# Side-chain preferences of a nanobody modelled against NrdI

The target is NrdI, the class Ib ribonucleoside-diphosphate reductase assembly flavoprotein from Bacillaceae.

Target sequence: MKIYYYSIAGNIRRFLANCQLDAELLNASTIAAEPFVLVTNTLGFGEVPAPVAAFLRNNHRHLVAVASSGNRNWADNFARSADLISEQYNVPIILKFEMEGTPEDAKYFTERVRCIDETYRVK

Starting nanobody, numbered sequentially along its chain: QVQLQESGGGLVQAGGSLRVSCAASGRTFFLLMPAWFRQAPGKEREFLAAMDLRGRTTYGDSVRGRFTISRDYAKNSVDLQLDGLRPEDTAVYYCAASNLPYAPVRPERYAYWGQGTQVTVSS

Predicted starting complex, target first:
């Protein structure tokens, strides 16, 4: 399963390394040619990072699911980028996690991605 | 996209039991949070039961101890066992699914809905 990510402070890169999953850092010009899962951070006011928003405007037809990191100190804005993306594109939220996530978060995300990949295998 | 189809409704005597089923289509249904609601004529839609993505169940107060939600991932289905039925349980029963990673009780938090199945409990 293809994974695109965006990370400002490295939390998501560390999360994905803990999952032992290959992923591609996105930018506004990235083209998705296959179904993908998105992992992104949330900006301080609960916002989707601008490069992620731009990427999704052109690639959302391949978006399968989203996960987001956040900081619980932001209360109602915790990992809210996932909510915004899910509402806009009608895709499930796999996981909201804090900072780089826990080992349990990594195990759960990895299992969900594996299950998604099984549904998209071409014979 | 996910589509939901209820079945198993019908007429049953007070004190009886009935099993309603929700068949889901869509390769990503396993990522969604399923729930059951009901609506009697002239009343608001009432939350009955939900199962979170870890398999934990939540029940509405009026049905706790009488209704049981279950999920079969192999069949891509969600069932509600209705025991100890009363005339006030008469309603249209709806299957729903949410993109959220937790079990909401409010109907507006659910993205997908079935057409409903009628359950009628005679005295």
């Amino acid at each position: 399963m293809k994974i695109y990510y965006y990370s400002i402070a490295g939390n998501i890169r560390r999360f994905l390394a803990n999952c032992q999953l290959d992923a591609e850092l996105l930018n506004a010009s990235t083209i998705a040619a296959e179904p993908f899962v998105l992992v992104t951070n949330t900006l301080g006011f609960g916002e989707v990072p601008a490069p992620v928003a731009a990427f999704l405007r052109n690639n959302h037809r391949h978006l399968v699911a989203v996960a987001s990191s956040g900081n619980r100190n932001w209360a109602d804005n915790f990992a809210r980028s996932a909510d915004l993306i899910s509402e806009q594109y009608n895709v499930p939220i796999i996981l909201k996690f804090e900072m780089e996530g826990t080992p349990e978060d990594a195990k759960y995300f990895t299992e969900r991605v594996r299950c998604i990949d099984e549904t998209y295998r071409v014979k | 996209q996910v589509q939901l189809q209820e079945s198993g409704g019908g007429l049953v005597q007070a004190g009886g039991s009935l099993r309603v089923s929700c068949a889901a289509s869509g390769r990503t249904f396993f990522l969604l949070m399923p729930a059951w609601f009901r609506q009697a004529p002239g009343k608001e839609r009432e939350f009955l039961a939900a199962m979170d993505l870890r398999g934990r169940t939540t029940y509405g107060d009026s049905v706790r101890g009488r209704f049981t939600i279950s999920r079969d991932y192999a069949k891509n289905s969600v069932d509600l066992q209705l025991d100890g039925l009363r005339p006030e349980d008469t309603a249209v029963y709806y299957c729903a699914a949410s993109n959220l990673p937790y079990a909401p009780v409010r109907p507006e938090r659910y993205a997908y809905w079935g057409q409903g199945t009628q359950v009628t409990v005679s005295s």

All structures and outcomes here are computed predictions for the interface, not measurements.

## CDR1, CDR2 and the target's C-terminal helix

The first mutant, L53W in CDR2, outperforms the starting design in silico. Leucine only grazes target Y108, whereas tryptophan packs against it, probably because the broad indole ring spans a gap that the smaller side chain leaves open. This mutant becomes the incumbent, the design on which further swaps are made.

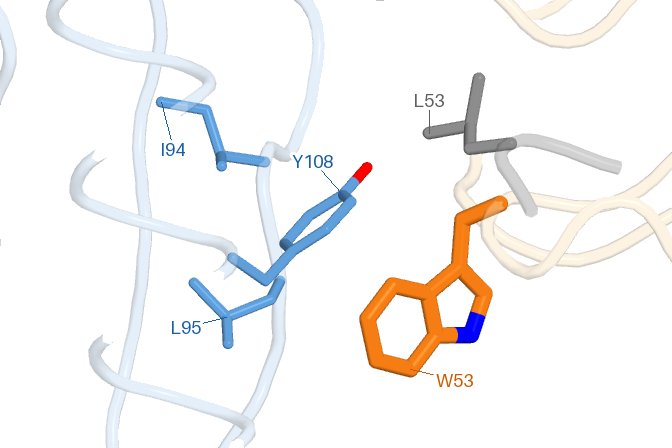
L53W beside target I94, L95 and Y108, with the old side chain gray, the new one orange and target residues blue. The close-ups each come from a single predicted structure, whose polar contacts are dashed; the description keeps to bonds found in a majority of the models.

Combining F30P in CDR1 with D52S in CDR2 is expected to give a stronger binder, and both swaps are kept. Position 30 trades packing against target R112, C115 and I116 for contact with T119, while position 52 has no lasting partner before or after. Nearby, binder T28 now meets target P92, and binder L31 reaches target I94. Proline may shape the loop to its neighbours' advantage, although its effect cannot be separated from that of D52S.

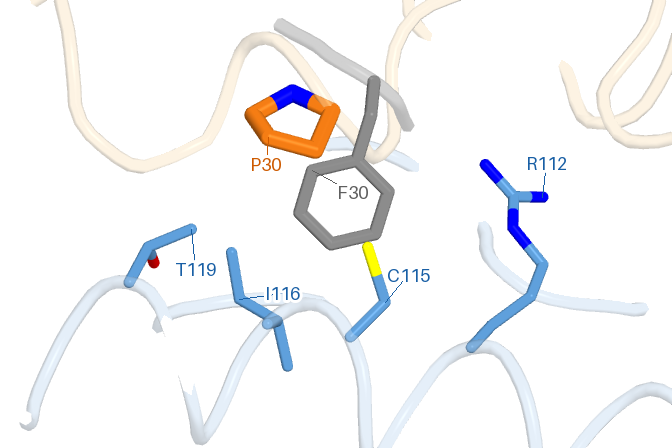
F30P with target R112, C115, I116 and T119.

The mutant carrying T28W in CDR1 and W53K underperforms severely in silico, yielding no reliable bound arrangement. In the incumbent, W53 lies across target Y108, E111, R112 and C115. Lysine would offer this helix less surface, and tryptophan may be too bulky where T28 meets target P92. Either swap could be responsible.

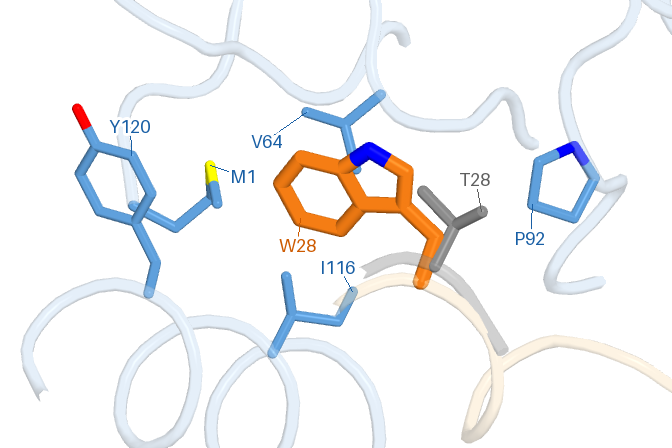
T28W among target V64, P92, I116 and Y120.

## CDR3, the target strand and neighbouring contacts

Together, R54K in CDR2 and L100S and P101V in CDR3 are expected to make a weaker binder than the incumbent. Lysine preserves the salt bridge to target E111, and valine touches target L95 as well as I93. Serine, however, gives up faint contacts with target D83 and I93, and binder P30 leaves target T119. These mixed changes do not clearly explain the decline.

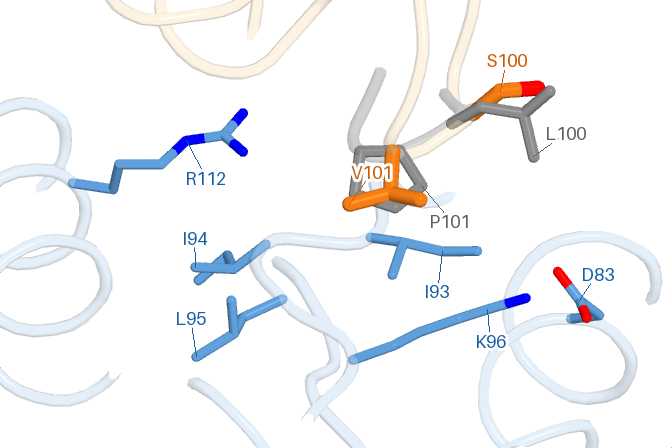
P101V and L100S near target D83, I93, L95 and K96.

On its own, L100Q performs about as well as the incumbent in silico and is not retained. Like leucine, glutamine merely brushes target D83 and I93. A new backbone hydrogen bond between binder P101 and target Y108 may be offset by the lost contact between binder P30 and target T119.

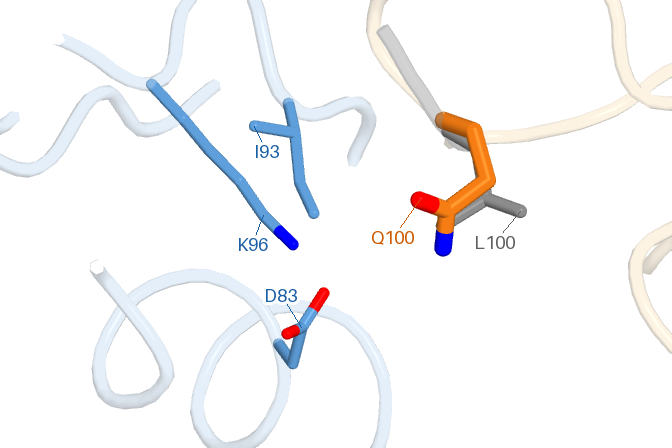
L100Q with target D83, I93 and K96.

A mutant spanning all three loops, with L32M, W53L and N99L, underperforms in silico. Methionine loosens the packing against target P92, and L53 no longer reaches target E111 or C115. L99 keeps the main-chain pairing with target I93, but its hydrocarbon side chain cannot replace asparagine's hydrogen bond to target N90. Any of these losses could contribute.

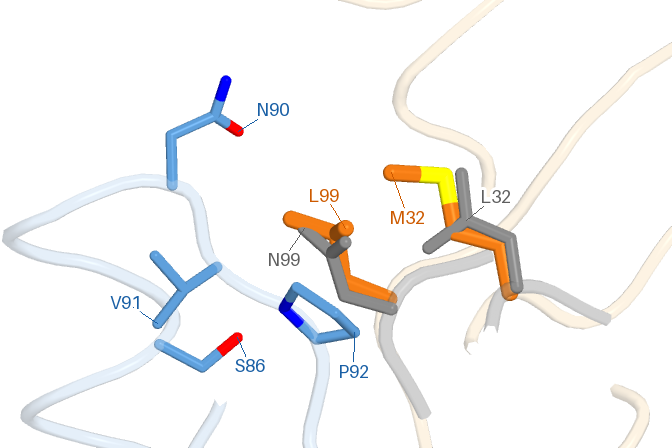
N99L and L32M beside target S86, N90, V91 and P92.

With L32F and M33G in CDR1, plus R54N, the nanobody is expected to be a much weaker binder. It cannot be placed on the target with confidence, so explanations are tentative. Asparagine lacks the charge that pairs with target E111, phenylalanine may crowd target P92, and glycine may slacken the loop where methionine lightly touched target Y108 and R112.

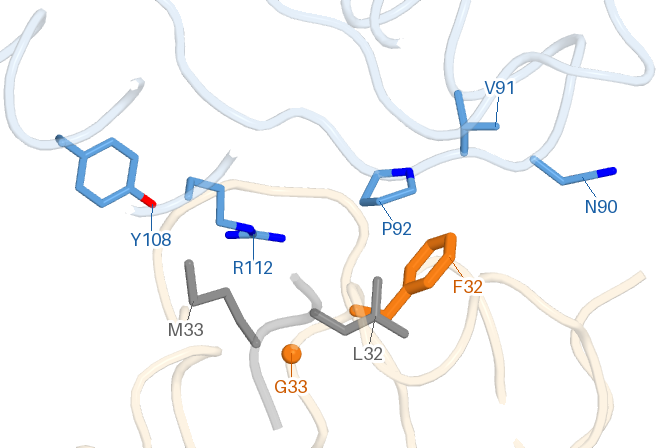
L32F and M33G near target P92, Y108 and R112.

Pairing R27L in CDR1 with N99I underperforms by a wide margin in silico, and the modelled complex is uncertain. In the incumbent, R27 rests against target Y120 and K123 and shares a backbone hydrogen bond with T119, while N99 bonds to target N90. Placing hydrocarbons at both polar positions plausibly removes interactions that orient the loops.

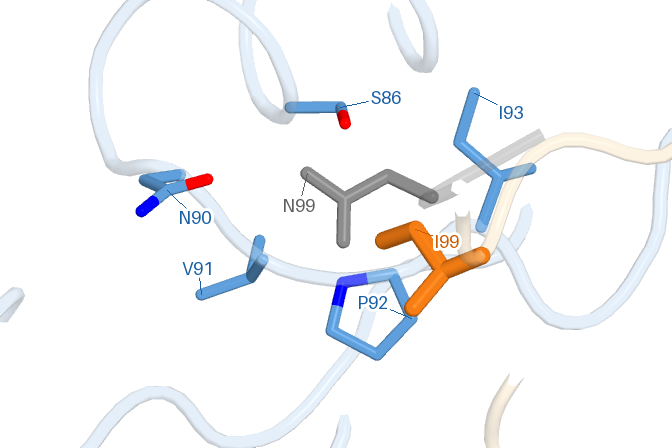
N99I overlaid on the earlier design's pose, with target N90, V91, P92 and I93.

The CDR3 mutant with N99R, L100Q and R109K outperforms the incumbent in silico and replaces it. R99 preserves asparagine's contacts, adds packing against target N90 and reaches a further hydrogen-bond partner, target S86. Q100 now bonds to target D83 and K96, as suits an amide that can both donate and accept. Binder P101 gains a backbone hydrogen bond with target Y108, while position 109 makes no stable contact. Since L100Q alone was neutral, the gain seems to need an accompanying swap, most plausibly N99R.

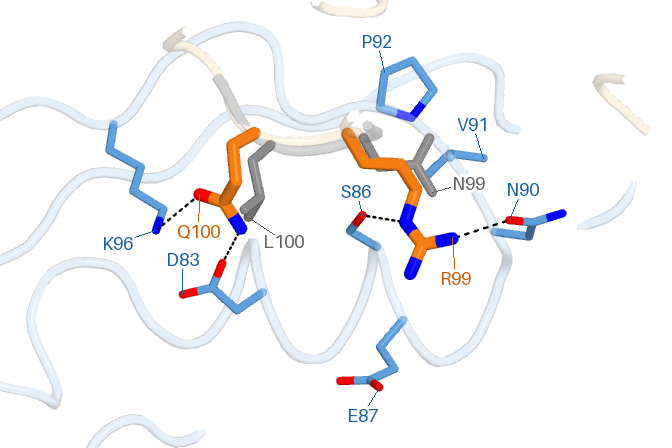
N99R and L100Q with target D83, S86, N90 and K96.

## The helix face and the loop around target P92

Taken alone, R54N is expected to give a far weaker binder than the new incumbent. The salt bridge to target E111 disappears, leaving the short, neutral asparagine just skimming target E104. Binder W53 also loses target E111, and binder R27 and L31 lose their backbone hydrogen bonds with the helix, although some new packing appears. The charge pair thus seems to help position both CDR1 and CDR2.

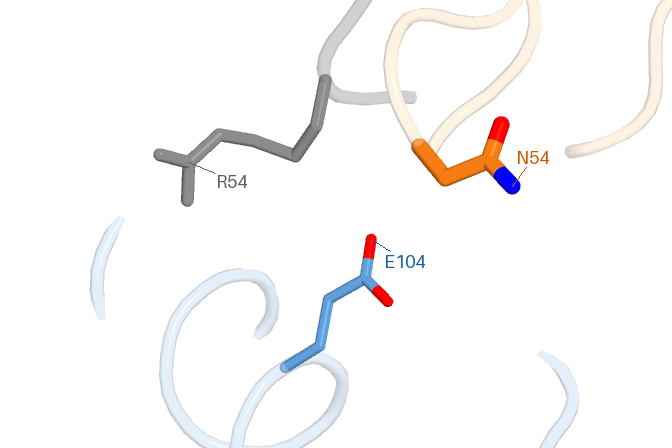
R54N and target E104, with the old binder overlaid on the new pose.

Introducing T28R, L31Y and W53I makes the nanobody underperform markedly in silico, without a trustworthy binding geometry. The incumbent's L31 nestles among target P92, I94, R112 and I116, a largely hydrophobic site that may not accommodate tyrosine's ring and hydroxyl. Isoleucine probably covers less helix than tryptophan, and R28 brings charge near target P92, but none of these effects is isolated.

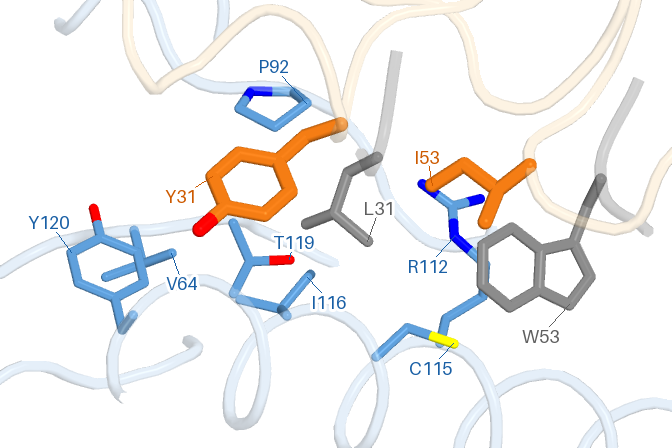
L31Y and W53I among target P92, R112, C115 and I116.

The W53P and R99L mutant is expected to be a weaker binder. Of tryptophan's four target partners, proline retains only Y108. Leucine still lies against the target loop but forfeits the hydrogen bonds to its S86 and N90, and binder Q100 loses both of its own. A new salt bridge between binder R54 and target D105 apparently cannot compensate.

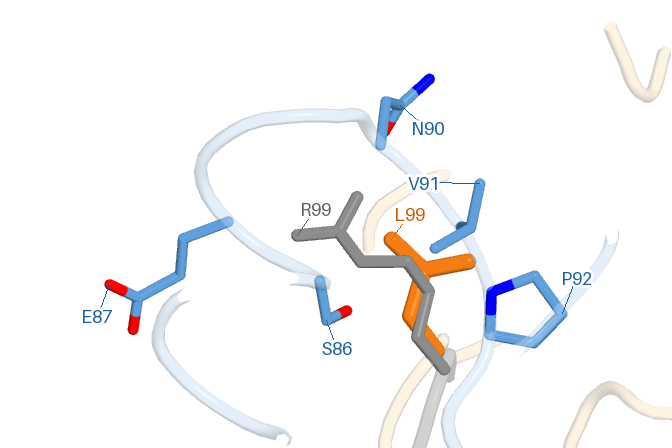
R99L beside target S86, N90, V91 and P92.

Swapping in L31F, W53Y and P101T produces a mutant that underperforms heavily in silico. Phenylalanine contacts target C115 and T119 but no longer I94, suggesting a different seating, while tyrosine misses target E111 and C115. Threonine loses proline's contacts with target K96 and Y108, and hydrogen bonds at binder R27 and Q100 also vanish. The losses span all three loops, so no single swap can be blamed.

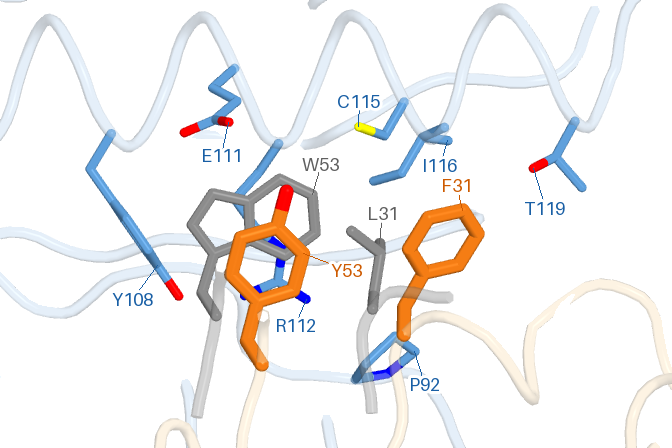
L31F and W53Y with target P92, Y108, E111, R112 and C115.

Reverting with R99N while adding P101E is expected to weaken binding. Asparagine keeps its hydrogen bond to target N90 but falls short of S86. Glutamate bonds to target Y108 yet abandons proline's packing against target I93, L95 and K96, a mostly nonpolar surface that probably disfavors a carboxylate. Binder Q100 again loses its two hydrogen bonds.

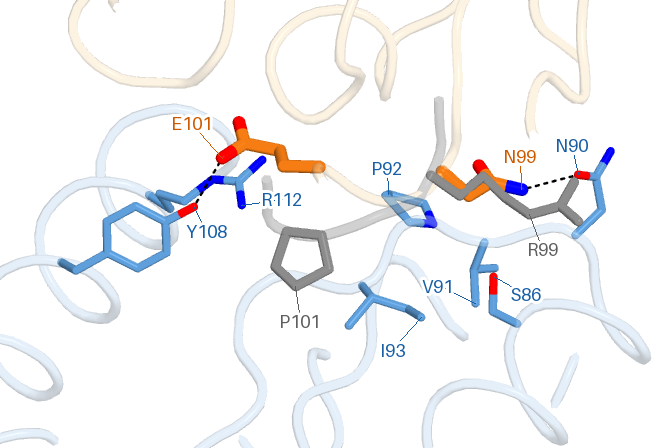
R99N and P101E near target S86, N90, I93 and Y108.

The single swap R99I greatly underperforms the incumbent in silico. Main-chain pairing with target I93 and packing against P92 survive, but the hydrogen bonds to target S86 and N90 go, as does packing against N90 and V91. Isoleucine's short, nonpolar, β-branched side chain appears ill suited to reaching along this loop.

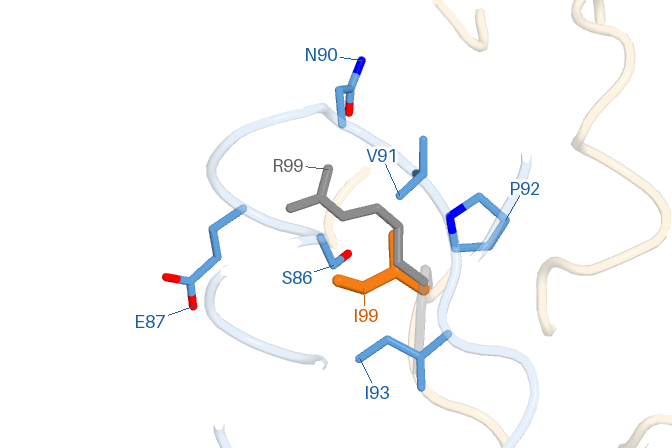
R99I with target S86, N90, V91, P92 and I93.

A mutant bearing L31P, R99Y and P101A is expected to bind far more weakly, and no dependable complex emerges. Proline may distort CDR1 where L31 shares a backbone hydrogen bond with target R112. Tyrosine is unlikely to reproduce arginine's polar contacts, and alanine offers the target strand less surface, though their separate effects are unknown.

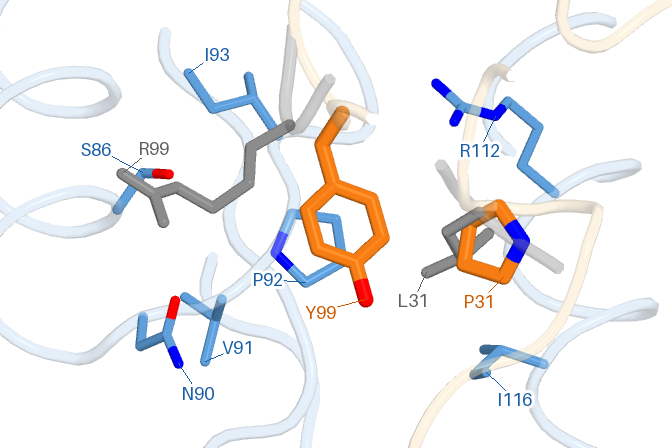
R99Y and L31P overlaid on the earlier design's pose, with target N90, P92, R112 and I116.

Combined, L32V and the CDR3 swap Y112A underperform in silico. The shorter valine only grazes target P92 and R112, and alanine cannot supply tyrosine's hydrogen bond to target N90. Binder Q1 comes to rest against N90, but this seems insufficient to make up for the two truncations.

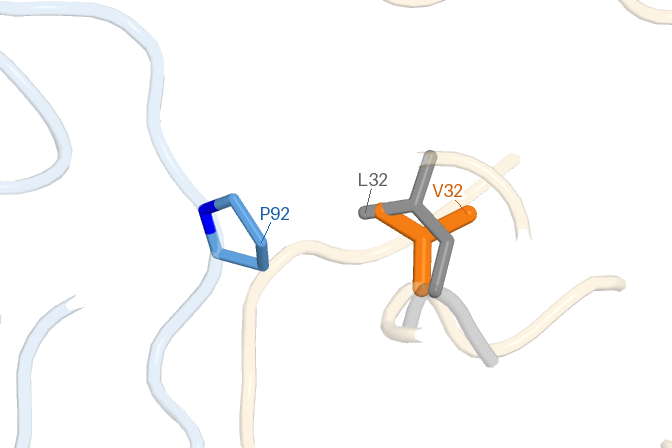
L32V beside target P92.

## The interface as a whole

The best design carries F30P, D52S, L53W, N99R, L100Q and R109K. Its interface is confidently modelled, and it is expected to be a much stronger binder than the starting nanobody.

Final sequence: QVQLQESGGGLVQAGGSLRVSCAASGRTFPLLMPAWFRQAPGKEREFLAAMSWRGRTTYGDSVRGRFTISRDYAKNSVDLQLDGLRPEDTAVYYCAASRQPYAPVRPEKYAYWGQGTQVTVSS

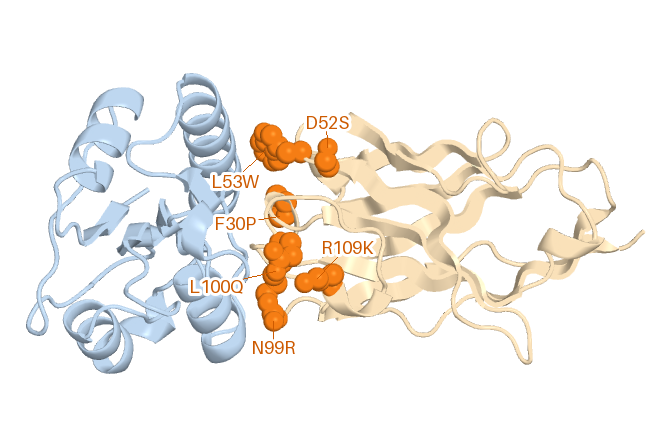
The final complex, with the target pale blue, the binder pale orange and side chains that differ from the start as orange spheres.

The predictions most clearly favor three binder side chains, each tested by a single swap: a broad tryptophan at 53 against the target helix, a positive arginine at 54 opposite target E111, and a long, hydrogen-bonding arginine at 99 reaching target S86 and N90. Combined swaps give more tentative support to T28, L31 and L32 around target P92, prolines at 30 and 101, and hydrogen bonding through R27, Q100 and Y112. The predictions argue against neutralizing position 54 or placing hydrophobic residues at 99 and, less certainly, against shrinking 53, crowding 28, 31 or 32 with aromatic rings, or replacing P101.